The starting design is a 123-residue nanobody set against a largely helical surface of an HTH merR-type domain-containing protein.

Target sequence: MTNKEDSYKFKKVISIGIVSELTGLSQRQIRYYEERKLIFPDRSNGIRKYSFADVEQLMEIADKREEGVPTREIRQEMTKELREKMLKGQMNAHFRFRP

Starting nanobody: QVQLVESGGGMVQPGGSLRLSCAASGFRSLGGQMHWVRRAPGKGPEWVSTIRRLFDITYYADSVKGRFTISRDNAKNTLYLQMNSLKPEDTALYYCAKSGLYITSPGLDYAYWGQGTQVTVSS

All complexes here are modeled, and every binding outcome is a prediction drawn from them, with nothing measured. Numbering is sequential along each chain, without an antibody scheme.

The binder's CDR2 faces an acidic helix, where R52 forms a salt bridge with target E56 and R53 pairs with target E60 and D63. In CDR1, R28 rests against target E67 and the G32 backbone hydrogen-bonds to target E60. CDR3 residues L101, Y102 and I103 lie along the helices, making backbone hydrogen bonds to target Q57 and E81. The framework meets the target's C-terminal tail.

Here R52→T lowers predicted binding. Arginine lies against target K9 and pairs with E56, a salt bridge threonine cannot make. The candidate has no reliable placement, so that explanation is an inference.

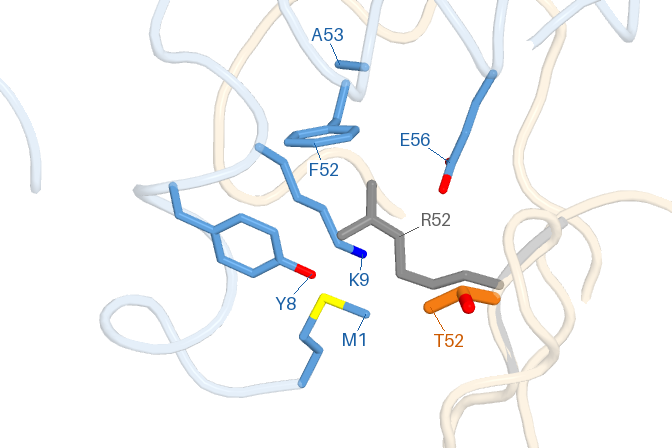
R52→T near target K9 and E56, with the old side chain gray, the new one orange and target residues blue. In every panel, a dashed line is a polar contact in that particular model; the text follows the consensus of the predictions, so the two can differ.

For the R53→Y variant, we'd expect weaker binding than for the current lead, still the starting design. Tyrosine lacks the charge that pairs with target E60 and D63, a likely cost, though its own contacts are too uncertain to read.

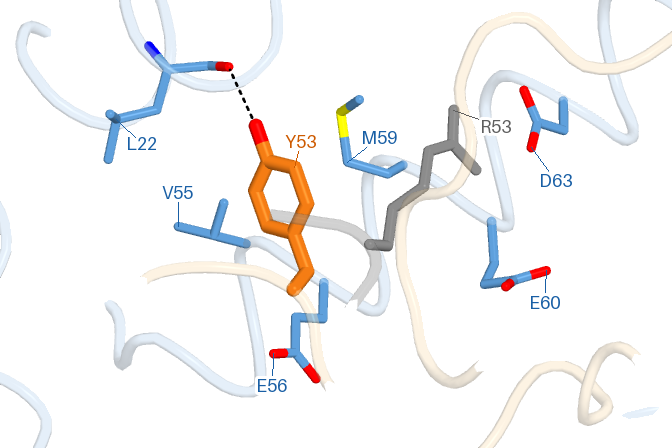
R53→Y near target M59, E60 and D63.

Applied to this binder, R52→N is predicted to be detrimental. The model settles on no clear arrangement. Asparagine is polar but short and neutral, probably a poor replacement for arginine opposite target E56.

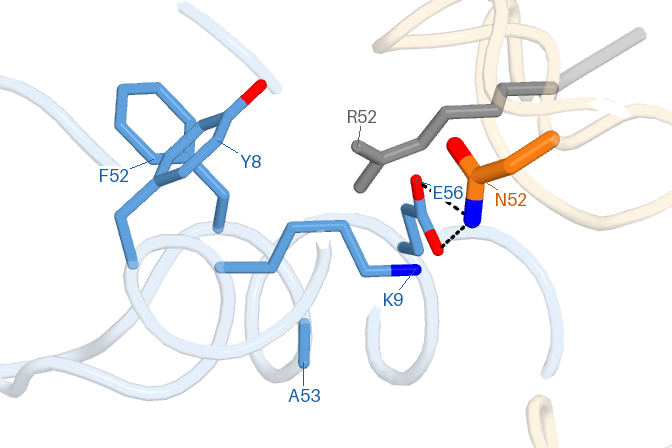
R52→N near target Y8, K9 and E56.

The computed outcome for G107→W, against the current lead, is a wash. Glycine has no lasting contact, and tryptophan only grazes target M1 and T2 as the binder shifts. The substitution is not kept.

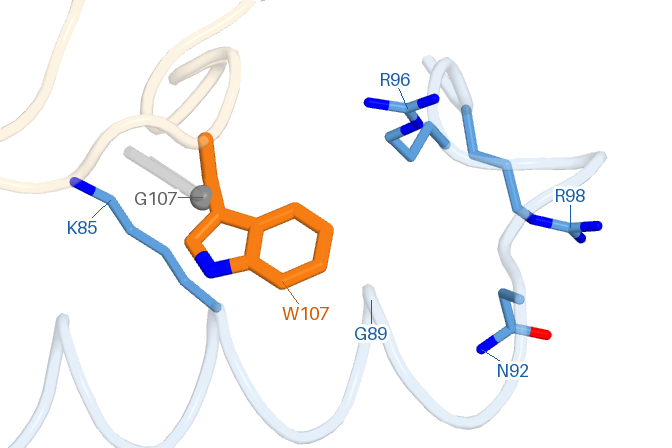
G107→W with target K85, N92 and R96.

Here L101→K lowers predicted binding. Leucine sits among target K64, E77 and M78, while the lysine candidate cannot be placed reliably. Despite the nearby glutamates, this spot may suit a nonpolar side chain better than a charge.

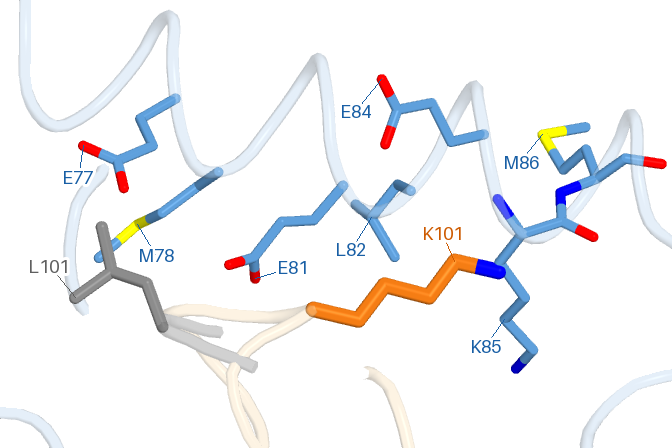
L101→K laid onto the earlier design's pose, with target E77, M78 and E81.

For the Y102→L variant, we'd expect stronger binding than the current lead's. Leucine keeps the packing against target M78 and L82 and the backbone hydrogen bond to E81, and now packs against E81 too. Nearby, binder I103 gains contact with target A53, and binder T104 with target K85. The smaller aliphatic side chain may let the loop seat more closely. This candidate becomes the lead.

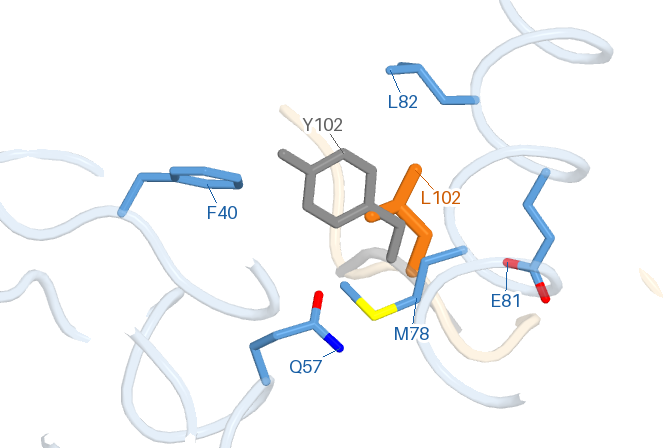
Y102→L near target M78, E81 and L82.

Applied to the new lead, S105→Y is predicted to be neutral. Serine only brushes target F10, whereas tyrosine lies against target D6 and F10 and hydrogen-bonds to the N3 backbone. The contacts do not explain why this brings no gain, and serine stays.

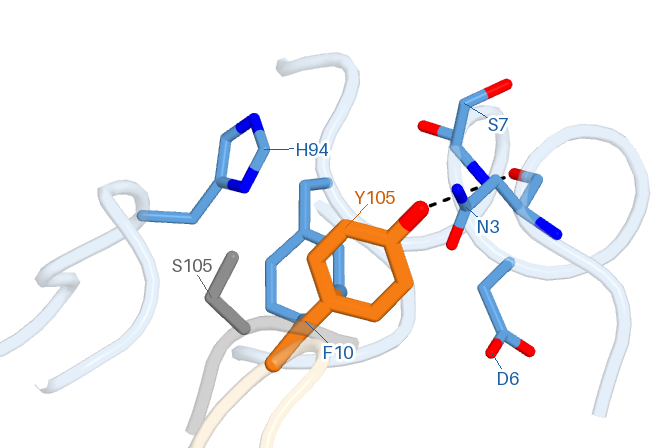
S105→Y near target N3, D6 and F10.

The modeled outcome for I103→P, relative to the current lead, is a loss. Isoleucine fits against target A53, E56 and Q57, with a backbone hydrogen bond to Q57. Proline, which has no backbone NH to donate, touches target F10 instead. A new salt bridge from binder K98 to target E60 apparently fails to compensate.

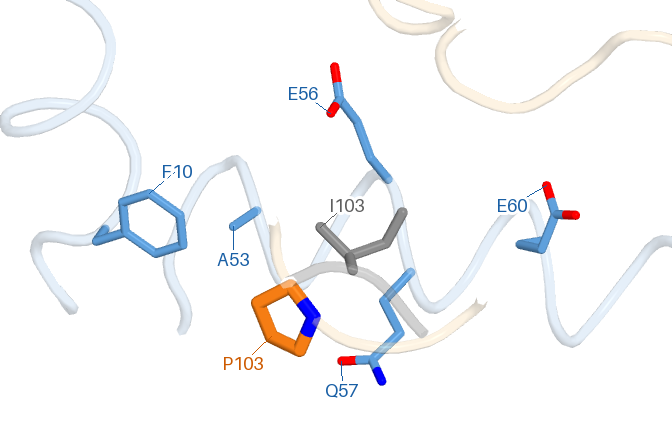
I103→P near target F10, A53 and Q57.

Here R52→I sharply lowers predicted binding, and no dependable complex emerges. A branched hydrocarbon cannot pair with target E56, again suggesting that arginine's reach and charge matter.

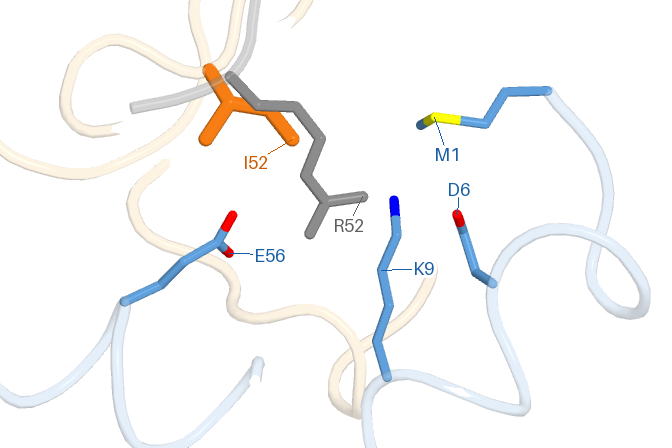
R52→I laid onto the earlier design's pose, with target K9 and E56.

For the I103→Y variant, we'd expect weaker binding than the current lead's. Tyrosine hydrogen-bonds to target K9 and contacts K9, F10 and E56, but gives up A53 and Q57. Binder L101 also loses its backbone bond to target Q57, and binder T104 leaves target K85. The ring may be too large for isoleucine's seat.

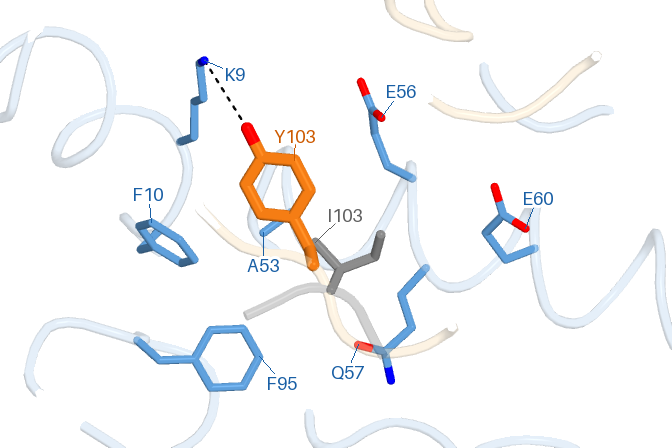
I103→Y near target K9, F10, E56 and Q57.

Applied to this binder, P106→Y is predicted to be beneficial. Proline touches target F10, while tyrosine finds no consistent partner, so local contacts do not explain the gain. Elsewhere, binder R28 picks up target D63 and binder P45 picks up target F97, perhaps because removing proline lets the loop and its neighbors adjust. The substitution joins Y102→L in the lead.

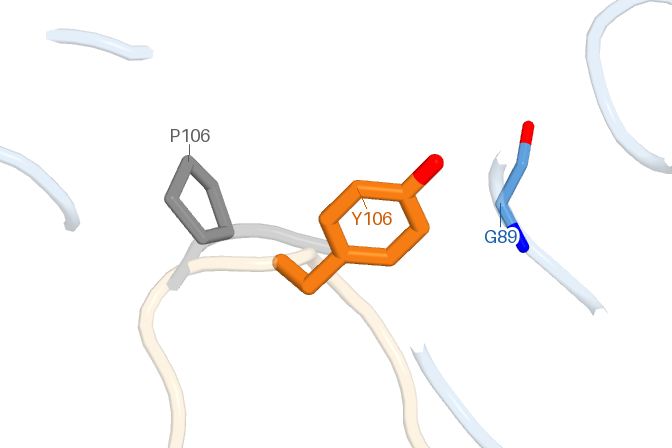
P106→Y near target G89, with the old binder laid onto the new pose.

The predicted outcome for L101→F, against the current lead, is a large loss. Phenylalanine reaches target I61 and I74 and keeps the backbone bond to E81, but loses the one to Q57 and the contact with E77. The binder shifts, breaking hydrogen bonds from its S29 and G32 to target D63 and E60, respectively. The ring seems to fit only at the expense of CDR1.

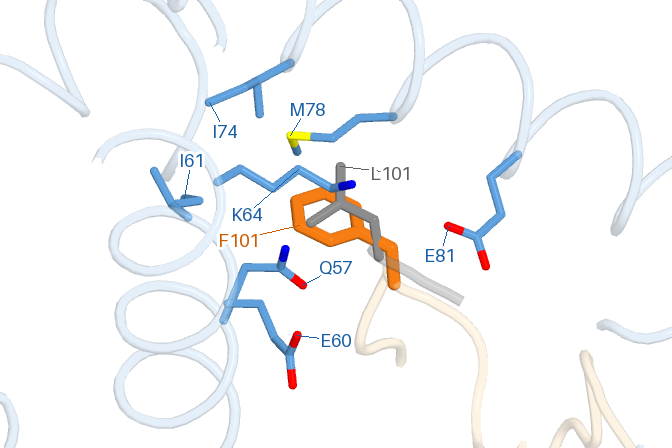
L101→F among target Q57, I61, K64, I74 and M78.

Here R28→F greatly lowers predicted binding. In the current lead, arginine runs along target D63, E66 and E67, with a salt bridge to E66 and a backbone bond to E67. Phenylalanine holds none of these, plausibly because it offers this acidic patch no charge. The binder moves, its F27 meeting target E67 and its K98 pairing with target E60, while its P45 and L101 lose target F97 and K64.

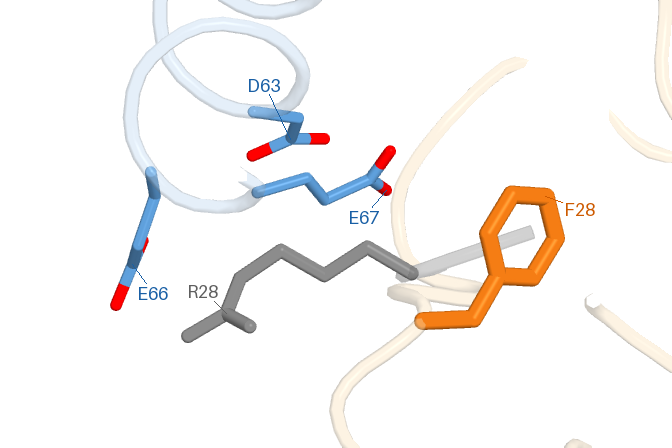
R28→F near target D63, E66 and E67.

For the G32→S variant, we'd expect stronger binding than the current lead's. Serine preserves the backbone hydrogen bond to target E60 and adds contact with target E56, probably filling a small space that glycine leaves open. It is carried forward with Y102→L and P106→Y.

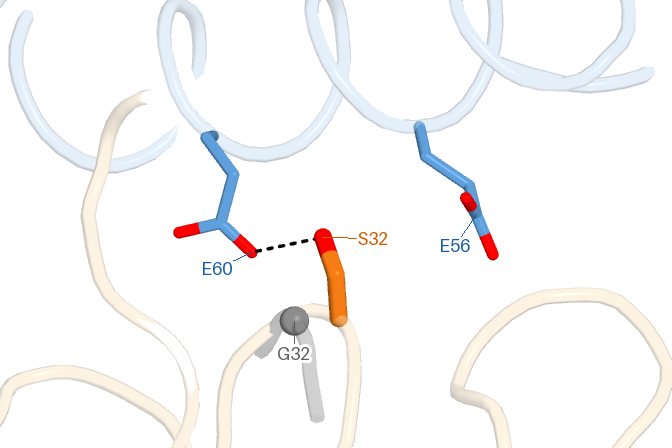
G32→S near target E56 and E60.

Applied to this lead, R52→S is predicted to be strongly detrimental. Serine loses both target K9 and the E56 salt bridge. Binder S29 and S32 also lose their hydrogen bonds, and binder F55 leaves target L22, although binder R28 gains a salt bridge to target E66. Arginine at position 52 may help hold both CDR1 and CDR2 in register.

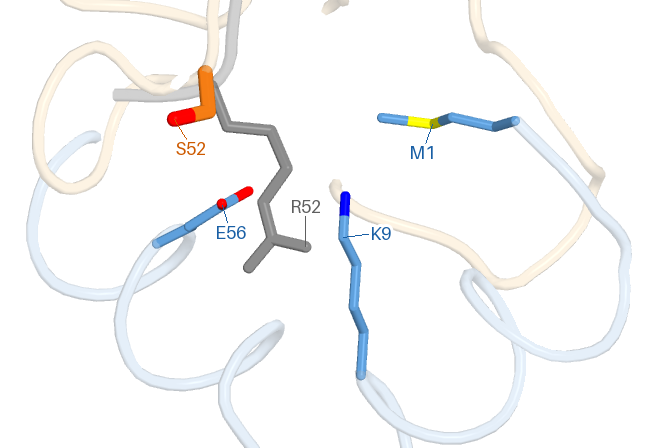
R52→S near target M1, K9 and E56.

The computed outcome for Y106→I, compared with the current lead, is a wash. In this lead's model, tyrosine now rests on target K85 and M86 and makes a backbone bond to R96. Isoleucine keeps no stable contact, which suggests those interactions add little and that the earlier gain may come from replacing proline. Tyrosine stays.

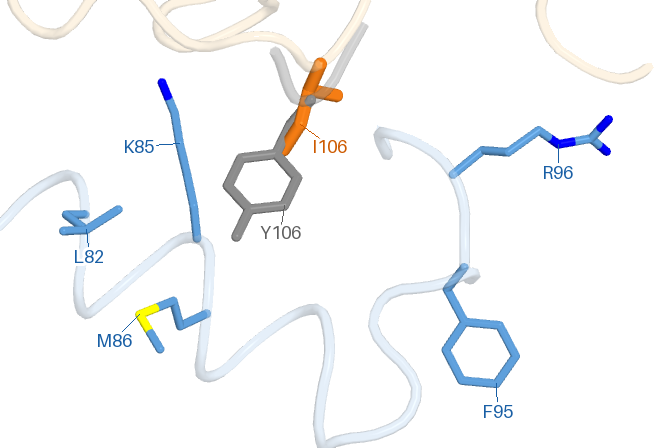
Y106→I near target K85, M86 and R96.

Here I103→S sharply lowers predicted binding. Serine trades the seat on target A53, E56 and Q57 for a hydrogen bond to target K85, and the binder shifts. Its R53 loses the salt bridge to target E60, its L101 the bond to target Q57, and its S105 the contact with target F10. New packing by binder S32 and L108 does not appear to offset this.

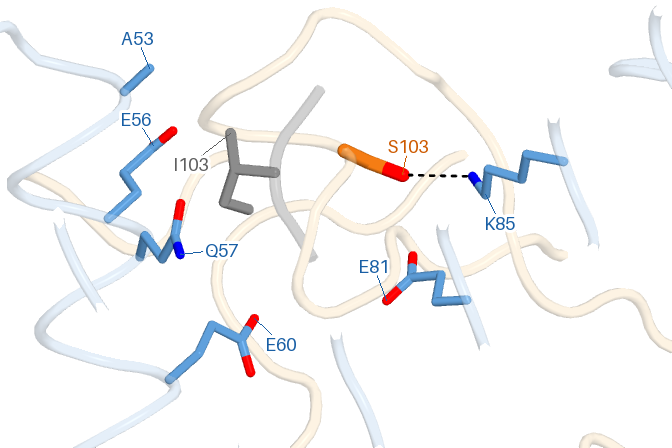
I103→S with target A53, E56, Q57 and K85.

The best design in the series carries G32→S, Y102→L and P106→Y. It is predicted to bind far better than the start, and its interface is modeled with confidence.

Final nanobody: QVQLVESGGGMVQPGGSLRLSCAASGFRSLGSQMHWVRRAPGKGPEWVSTIRRLFDITYYADSVKGRFTISRDNAKNTLYLQMNSLKPEDTALYYCAKSGLLITSYGLDYAYWGQGTQVTVSS

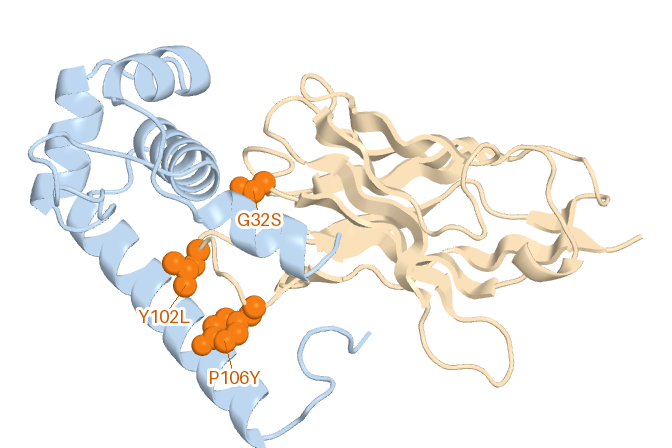
The final complex, with the target pale blue, the binder pale orange and the side chains changed by G32→S, Y102→L and P106→Y as orange spheres.

The predictions favor a binder that meets the target's acidic helix, from E56 to E67, with long, positively charged side chains. That means arginine at binder positions 28, 52 and 53, even though position 52 sits near the like charge of target K9. A small serine at binder position 32 adds packing while preserving the backbone bond to target E60.

In CDR3, they favor medium-sized aliphatic residues: leucine at 101 and 102 around target M78, and isoleucine at 103 against target A53, E56 and Q57, with the backbone bonds to target Q57 and E81 intact. Binder position 106 does better with tyrosine than proline and accepts isoleucine about equally, while the aromatics tried at 105 and 107 bring no predicted benefit.

The models disfavor replacing those arginines with neutral residues, putting lysine or phenylalanine at binder position 101, and putting proline, tyrosine or serine at 103. Extra local contacts tend not to help when they cost the hydrogen bonds that hold the loops against the helices.